The binder, a helical minibinder of 93 residues, covers a patch of strands and adjoining loops on the UPF0125 protein NCTC13315_00309 from Legionella. This surface mixes hydrophobic side chains with positively charged ones, and the binder meets it mainly with its second and third helices. All structures and binding effects described here are computer predictions, not measurements.

Target sequence: MVNVEIVYVASDQTLTHLHCTLPNGATVNDALLQSGLYSRCPETQGLPVGIFSKRVEGTTTLKSGDRIEIYRPLSNDPKEKRRARAKKDS

Starting binder: SAEEAFRNFQRQARDQERRVEALRRQPNARALAARFREVERALRNVRRALNSGDRRRIRRAILIAPVAIPELGMALEEEEELELEEQLEEAQQ

This is the structural model for those sequences.
């Protein structure tokens, strides 16, 4: 079994801190689903994730002691804004 | 150690401060600055927690700082990439 944590800080600065125990070989996605994070904080679905400040894929295999972090976008996503601008100009 | 982690956070934050300042004229400058203030607040909380010696306070503080830094880091990378693309387009005329 591996024991991992999940940390999410919402825009209002509310900390959500969850703990999961999973079978060896479990992935980041497995922990996110088991924790109930997406039910508690629906806005987290599809957001980038990381472990110890390093971005990872949801398919990354967990090690005991890993701390999964959910990363918020800017309130005004620059990538989306610039893509919309490029479409109009072209 | 917690003190070593804190010094690493400070180094990353100083780098992010420079990068936010370099983008001060971009449309998203206010949003970037607001996120940097969150990074600064998180680091101040780590320093205060370390000074207190309270293990629960330290534990809570070191959960938040390592989230705020990569959040801003991603936003900076995206904005810097878009600025570079604009400069290259202008140069190609």
């Amino acid at each position: 079994m591996v024991n991992v944590e999940i940390v999410y800080v919402a825009s209002d600065q509310t900390l959500t801190h969850l703990h999961c125990t999973l079978p060896n070989g479990a992935t980041v996605n497995d922990a996110l689903l088991q924790s109930g994070l997406y039910s508690r904080c629906p806005e987290t679905q599809g957001l980038p994730v990381g472990i110890f400040s390093k971005r990872v894929e949801g398919t990354t295999t967990l090690k005991s002691g890993d701390r999964i972090e959910i990363y918020r976008p800017l309130s005004n996503d620059p990538k989306e804004k610039r893509r919309a601008r490029a479409k109009k100009d072209s | 150690s917690a003190e070593e982690a804190f010094r690493n956070f400070q180094r990353q934050a100083r780098d992010q401060e420079r990068r936010v300042e370099a983008l001060r004229r971009q449309p998203n400058a206010r949003a970037l600055a607001a996120r940097f203030r969150e990074v600064e607040r998180a680091l101040r909380n780590v320093r205060r927690a370390l000074n207190s010696g309270d293990r629960r306070r330290i534990r809570r503080a070191i959960l938040i700082a390592p989230v705020a830094i990569p959040e801003l880091g991603m936003a900076l990378e995206e904005e810097e990439e878009l600025e570079l693309e604009e400069q290259l387009e202008e140069a190609q005329q």

Each mutant is built on the reference, the best design so far, and compared with it. Mutations are always in the binder and are carried forward only when the mutant becomes the reference.

## Mutant 1

Isoleucine 62 to glutamate and glutamate 79 to lysine alter third-helix residues that only graze the target's Arg67 and Pro78, respectively. The mutant ranks far lower, with no reliable binding pose. Such light contacts do not explain so large a drop.

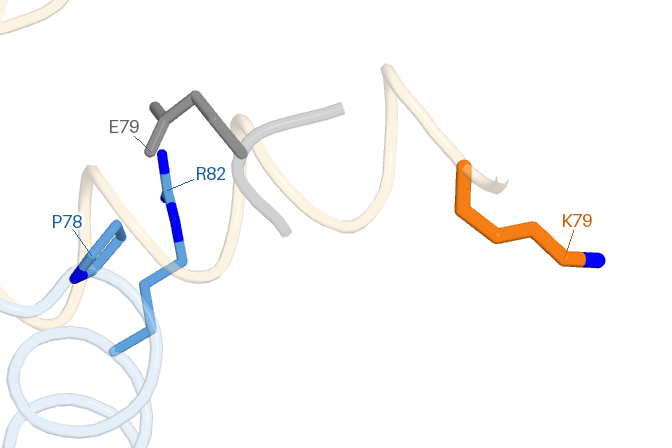
Glutamate 79 to lysine near target Pro78 and Arg82, with the old side chain gray, the new one orange and target residues blue. Each close-up shows one of several predicted models, with close polar atoms joined by dashes; the text follows the consensus of the predictions, so the two can differ.

## Mutant 2

Arginine 60 to tyrosine replaces a third-helix residue resting on the target's Leu15, while glutamate 78 to leucine changes one with no stable contact. The pair is expected to reduce affinity. Tyr60 still lies against target Leu15 and Leu78 makes no lasting contact, so the cause is unclear.

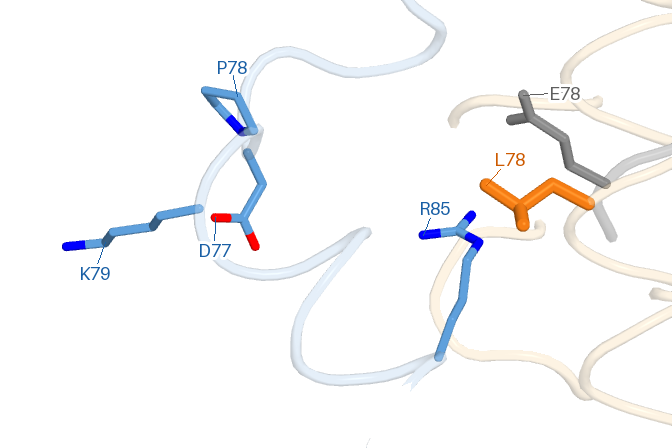
Glutamate 78 to leucine, with target Asp77, Pro78, Lys79 and Arg85.

## Mutant 3

Glutamate 71 to proline is paired with leucine 82 to methionine, both in the third helix. Glu71 packs against the target's Tyr71 and Arg72, forming a salt bridge with that arginine and a hydrogen bond to its backbone; Leu82 touches target Pro78.

This mutant ranks much lower. Pro71 touches target Tyr71 and Leu74 but makes neither polar bond, and Met82 just brushes target Arg85. The binder shifts, taking its Ala31 and Leu32 off target Leu74. Proline is uncharged and tends to distort helices, which may both contribute.

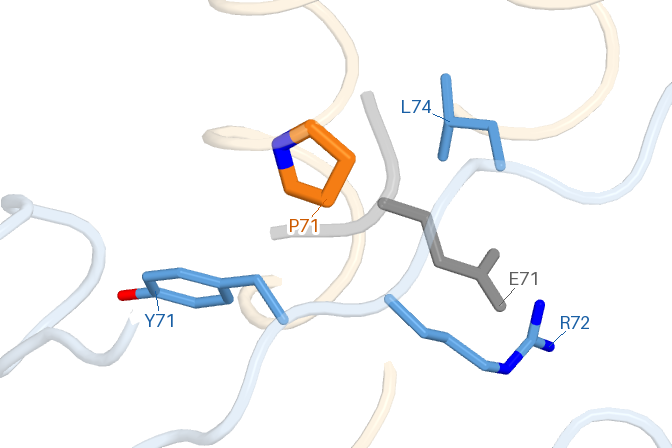
Glutamate 71 to proline, with target Tyr71, Arg72 and Leu74.

## Mutant 4

Asparagine 28 to threonine changes a loop residue lying on the target's Leu74 and Pro78, and arginine 41 to glutamate removes a second-helix side chain that skims target Gln13. The ranking is essentially unchanged. Thr28 keeps only the Leu74 contact and Glu41 has no stable partner, suggesting that the lost contacts matter little.

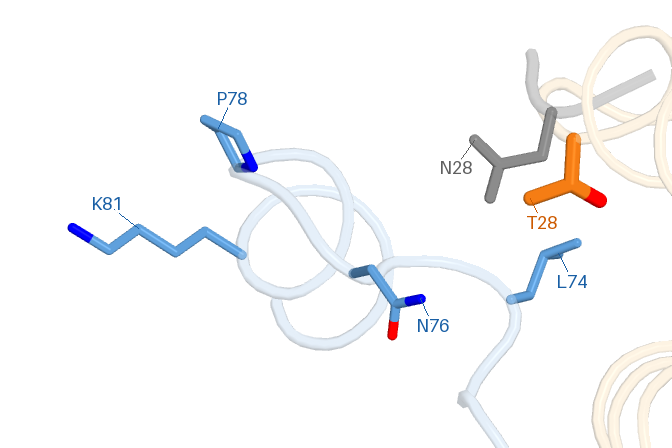
Asparagine 28 to threonine, with target Leu74, Asn76, Pro78 and Lys81.

## Mutant 5

Glutamate 38 to histidine and glutamate 71 to aspartate alter both residues that form salt bridges with the target's Arg72. Glu38, in the second helix, also hydrogen-bonds to target Gln13. Predicted affinity falls sharply, and no dependable pose emerges. Removing one acid while shortening the other plausibly leaves the arginine poorly paired, though their effects cannot be separated.

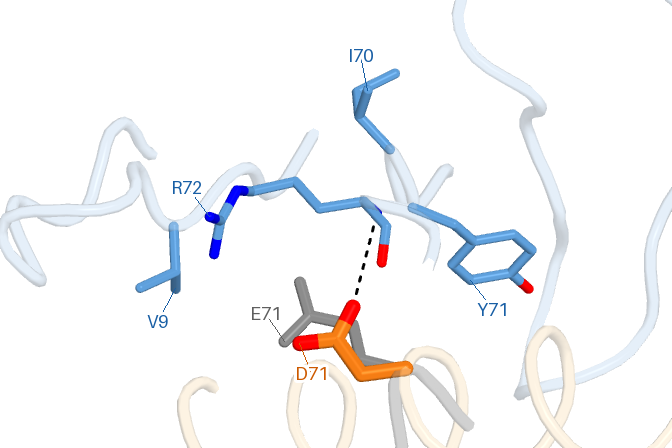
Glutamate 71 to aspartate, with target Val9, Ile70, Tyr71 and Arg72.

## Mutant 6

Leucine 63 to serine and valine 67 to histidine sit a turn apart in the third helix. Leu63 lies against the target's Val7, His17 and Arg67, and Val67 against its Glu69 and Tyr71. The mutant ranks far below the reference and cannot be placed with confidence. Polar side chains probably strip away the hydrophobic packing that seats this helix on the strands.

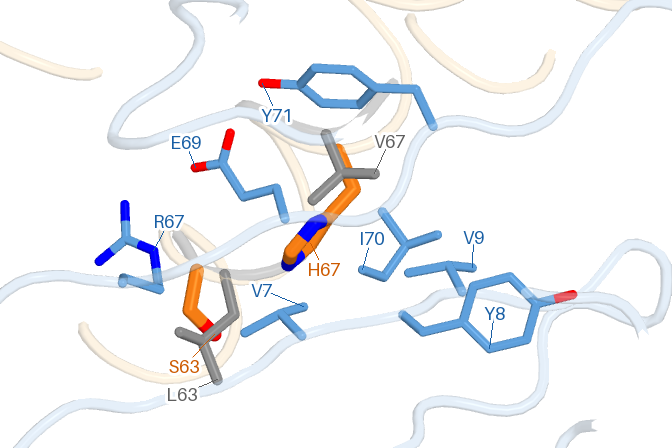
Leucine 63 to serine and valine 67 to histidine, with target Val7, Val9, Arg67, Glu69 and Tyr71.

## Mutant 7

Arginine 35 to glutamine accompanies glutamate 71 to tryptophan, which replaces a salt-bridge partner of target Arg72. Arg35, in the second helix, packs against the target's Arg72, despite their like charges, and Leu74, and hydrogen-bonds to the backbone of its Pro73. The pair is expected to reduce affinity greatly. No convincing pose is found, perhaps because two sets of polar bonds to the same target loop are disturbed at once.

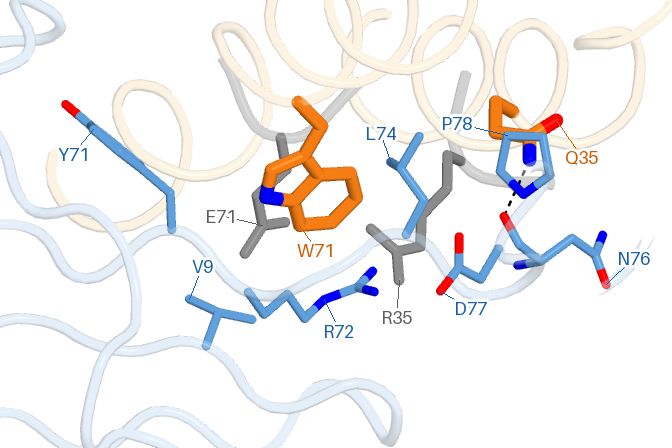
Arginine 35 to glutamine and glutamate 71 to tryptophan, with target Tyr71, Arg72 and Leu74.

## Mutant 8

Glutamate 78 to aspartate and glutamate 86 to lysine change late third-helix residues with no lasting hold on the target. The mutant ranks about level with the reference. Although the pose moves, neither new residue engages the target, which may be why even a charge reversal is tolerated.

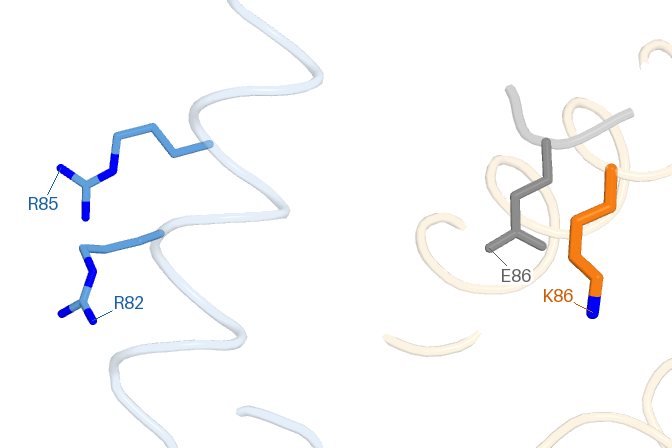
Glutamate 86 to lysine, with target Arg82 and Arg85.

## Mutant 9

Leucine 32 to valine shortens a second-helix contact with the target's Leu74, and glutamate 71 to histidine replaces an acid paired with its Arg72. The design ranks much lower. In a shifted pose, Val32 loses its contact, while His71 keeps the packing and backbone hydrogen bond but not the salt bridge. Lost charge, lost hydrophobic contact or both could be responsible.

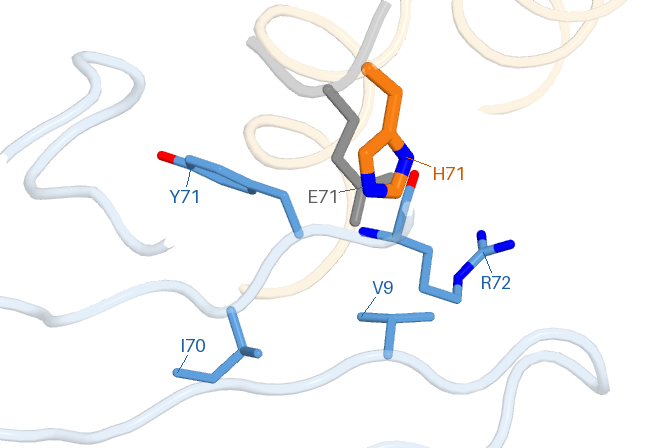
Glutamate 71 to histidine, with target Val9, Ile70, Tyr71 and Arg72.

## Mutant 10

Glutamate 38 to glutamine neutralizes a residue bonded to the target's Gln13 and Arg72, and arginine 60 to methionine replaces the one resting on its Leu15. Together they are expected to reduce affinity. Gln38 makes only a hydrogen bond to target Arg72, and Met60 hardly reaches Leu15. Trading a salt bridge for a neutral bond is a plausible cost, but both mutants lacking Arg60 rank lower, so its loss may also count.

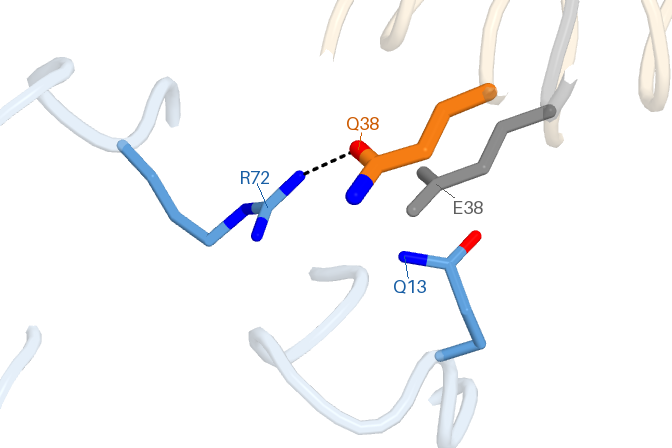
Glutamate 38 to glutamine, with target Gln13 and Arg72.

## Mutant 11

Proline 66 to glutamate and glutamate 83 to alanine both fall in the third helix. The backbone of Pro66 hydrogen-bonds to the target's Ser53, while Glu83 has no regular partner.

The mutant ranks higher and becomes the reference. Glu66 exchanges the Ser53 bond for a salt bridge with target Arg67, and Ala83 stays out of contact. Nearby, binder Ile64 gains packing against target Leu15, and binder Val67 against target Val9. The new charge pair is the likeliest reason, perhaps helped by removing a proline from the helix, though neither mutation is tested alone.

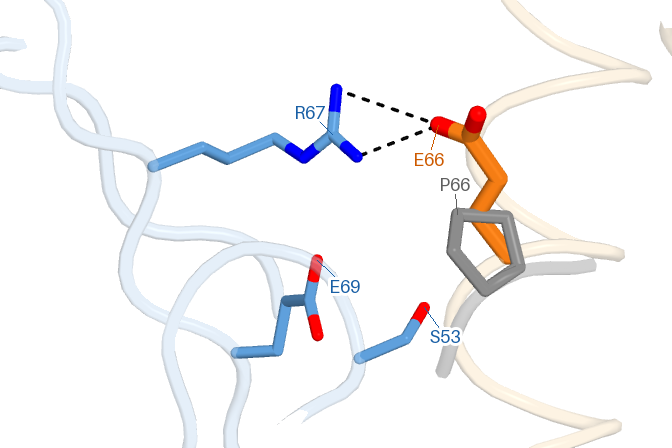
Proline 66 to glutamate, with target Ser53, Arg67 and Glu69.

## Mutant 12

Glutamate 40 to glutamine affects a second-helix residue with no stable contact, and isoleucine 64 to valine trims one lying on the target's Val9 and Leu15. Predicted affinity holds about steady. Gln40 remains unengaged and Val64 keeps both contacts, so a smaller branched hydrophobic residue seems sufficient.

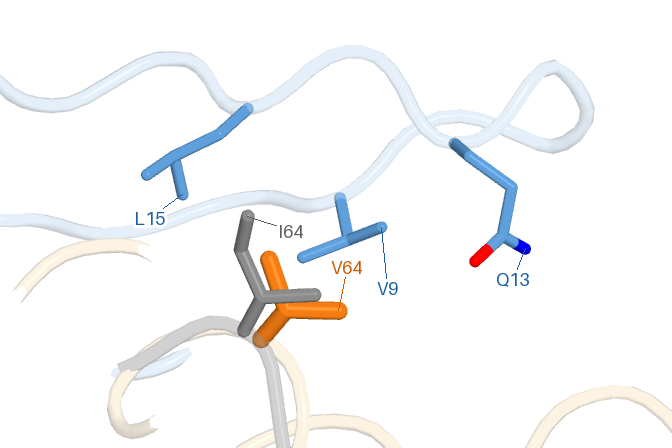
Isoleucine 64 to valine, with target Val9, Gln13 and Leu15.

## Mutant 13

Glutamate 66 to lysine and glutamate 71 to arginine reverse the charges paired with the target's Arg67 and Arg72, respectively. This design ranks lower. Each new side chain sits near a target arginine, so repulsion probably replaces attraction. Arg71 still packs against target Tyr71 and Arg72 and hydrogen-bonds to the backbone of target Val9, which may soften the loss.

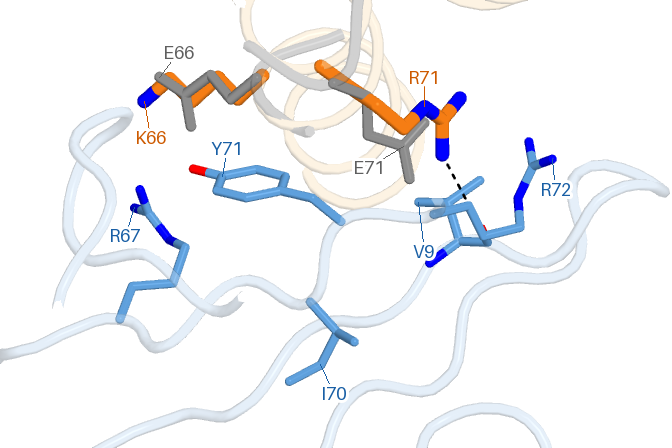
Glutamate 66 to lysine and glutamate 71 to arginine, with target Val9, Arg67, Tyr71 and Arg72.

## Mutant 14

Proline 27 to valine changes a loop residue with no persistent contact, and glutamate 79 to phenylalanine changes one that now grazes the target's Leu74. The mutations are expected to reduce affinity. The pose moves, Phe79 settles on target Leu74 and binder Glu78 bonds to that leucine's backbone, while Val27 stays clear. These added contacts do not account for the decline.

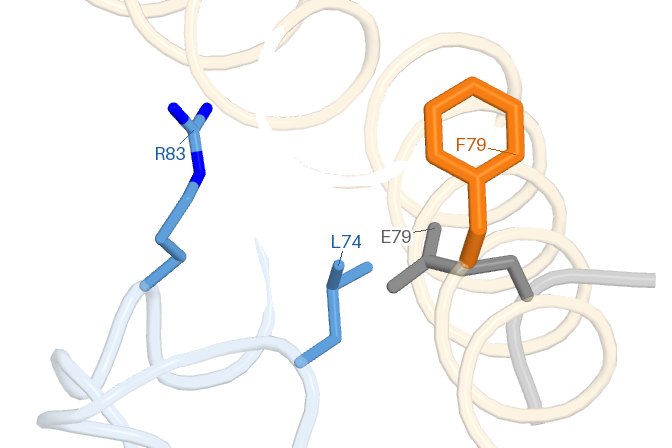
Glutamate 79 to phenylalanine, with target Leu74 and Arg83.

## Mutant 15

Alanine 68 to isoleucine and methionine 74 to phenylalanine enlarge two third-helix residues. Ala68 has no consistent contact, whereas Met74 lies on the target's Arg55 and Tyr71.

The pair is expected to enhance affinity, and this mutant is the new reference. Ile68 reaches target Val9 and Gln13, and Phe74 adds target Lys54 to the methionine's contacts. As the pose adjusts, binder Pro70 leaves target Tyr71 and binder Arg35 loses a hydrogen bond to the backbone of target Arg72. Fuller hydrophobic packing at either or both positions probably outweighs these losses.

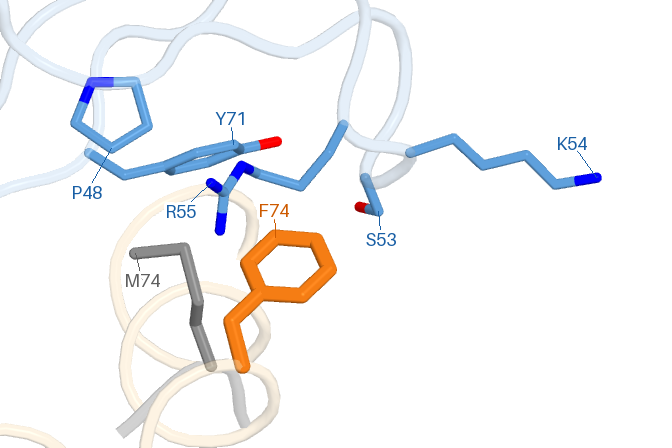
Methionine 74 to phenylalanine, with target Ser53, Lys54, Arg55 and Tyr71.

## Mutant 16

Glutamate 71 to lysine alters the acid held against the target's Tyr71 and Arg72, and glutamate 85 to glutamine alters a residue without stable contacts. The mutant ranks far lower. Lys71 retains only packing against target Arg72, which binder Arg35 no longer packs against. Since Gln85 remains unengaged, the charge reversal and lost bonds at position 71 are the likely cause.

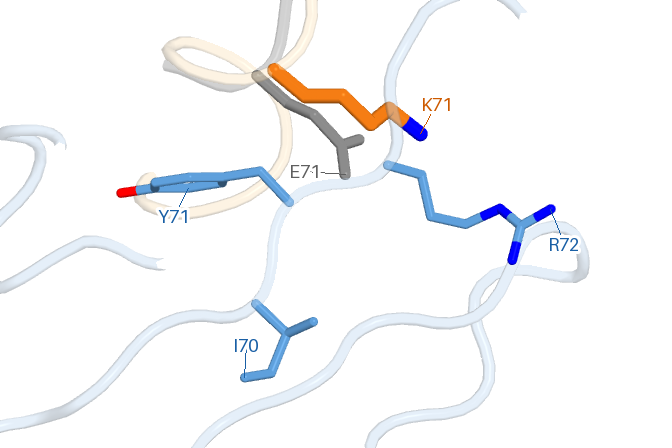
Glutamate 71 to lysine, with target Ile70, Tyr71 and Arg72.

## Mutant 17

Asparagine 28 to glutamine and arginine 35 to phenylalanine change two residues touching the target's Leu74; Arg35 also meets target Arg72 and bonds to the backbone of target Pro73. The result ranks lower. Gln28 loses contact, and Phe35 lies on target Leu74 and Ser75 without the hydrogen bond. The binder shifts, pulling its Ala31 and Leu32 off target Leu74 and breaking the Glu66 salt bridge. Arg35 may therefore help position the binder despite the neighbouring positive charge.

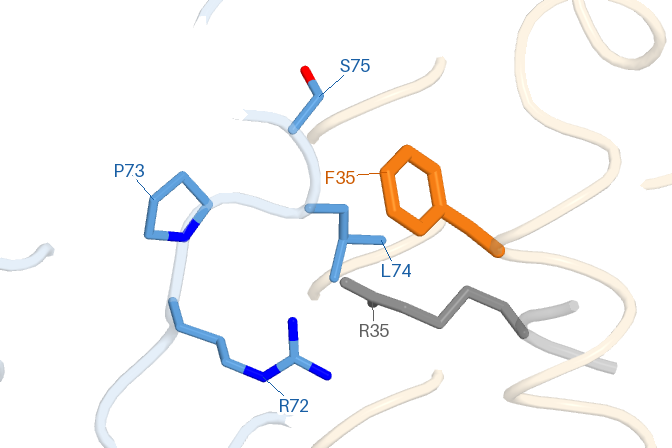
Arginine 35 to phenylalanine, with target Arg72, Pro73, Leu74 and Ser75.

## Mutant 18

Glutamate 71 to aspartate shortens an acid paired with the target's Arg72, and alanine 75 to valine enlarges a third-helix residue just touching its Leu74. The ranking stays much the same. Asp71 keeps the packing and backbone hydrogen bond without the salt bridge, and Val75 rests on target Leu74. Binder Arg35 leaves that leucine and moves its hydrogen bond to the backbone of target Arg72.

Retained negative charge may suffice, or the valine may compensate. Aspartate also appears in mutant 5, whose large drop may thus owe more to histidine 38, although the backgrounds differ.

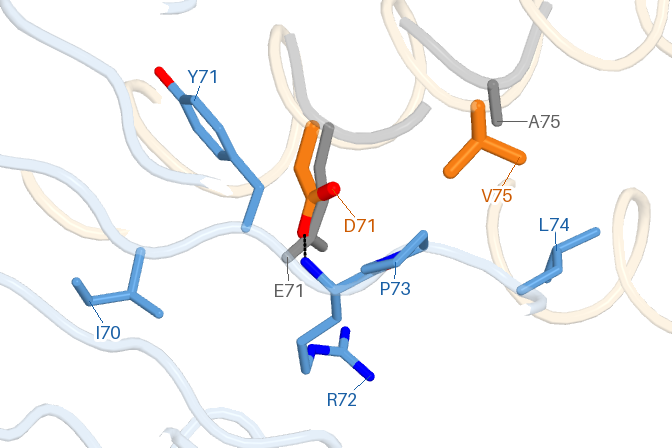
Glutamate 71 to aspartate and alanine 75 to valine, with target Tyr71, Arg72, Pro73 and Leu74.

## What this target wants from a binder

The best design is mutant 15, which ranks far higher than the start and has a confidently predicted interface. It carries proline 66 to glutamate, alanine 68 to isoleucine, methionine 74 to phenylalanine and glutamate 83 to alanine.

Final binder: SAEEAFRNFQRQARDQERRVEALRRQPNARALAARFREVERALRNVRRALNSGDRRRIRRAILIAEVIIPELGFALEEEEELALEEQLEEAQQ

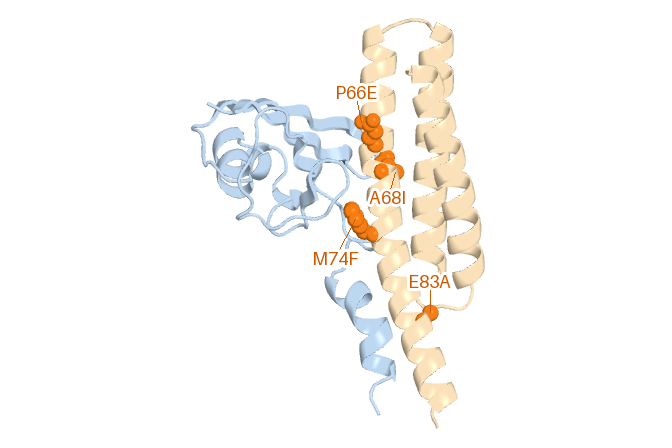
The final complex, with the target pale blue, the binder pale orange and side chains that differ from the start as orange spheres.

The predictions favor acids facing the target's arginines: binder Glu38 and Glu71 at Arg72, and binder Glu66 at Arg67. Position 71 tolerates aspartate alongside Val75, but every mutant with a neutral or positive residue there ranks lower.

They also favor hydrophobic side chains at binder positions 63, 64, 67 and 68, covering target Val7, Val9 and Leu15, with phenylalanine at 74 against target Lys54, Arg55 and Tyr71. Binder Ala31, Leu32 and Arg35 hold the loop around target Leu74, and Arg60 appears worth keeping.

Because the mutations come in pairs, each preference is an inference. On that basis, the changes to avoid are positive charge at binder positions 66 and 71, polar residues at 63 and 67, and loss of the acid at 38 or the arginine at 35.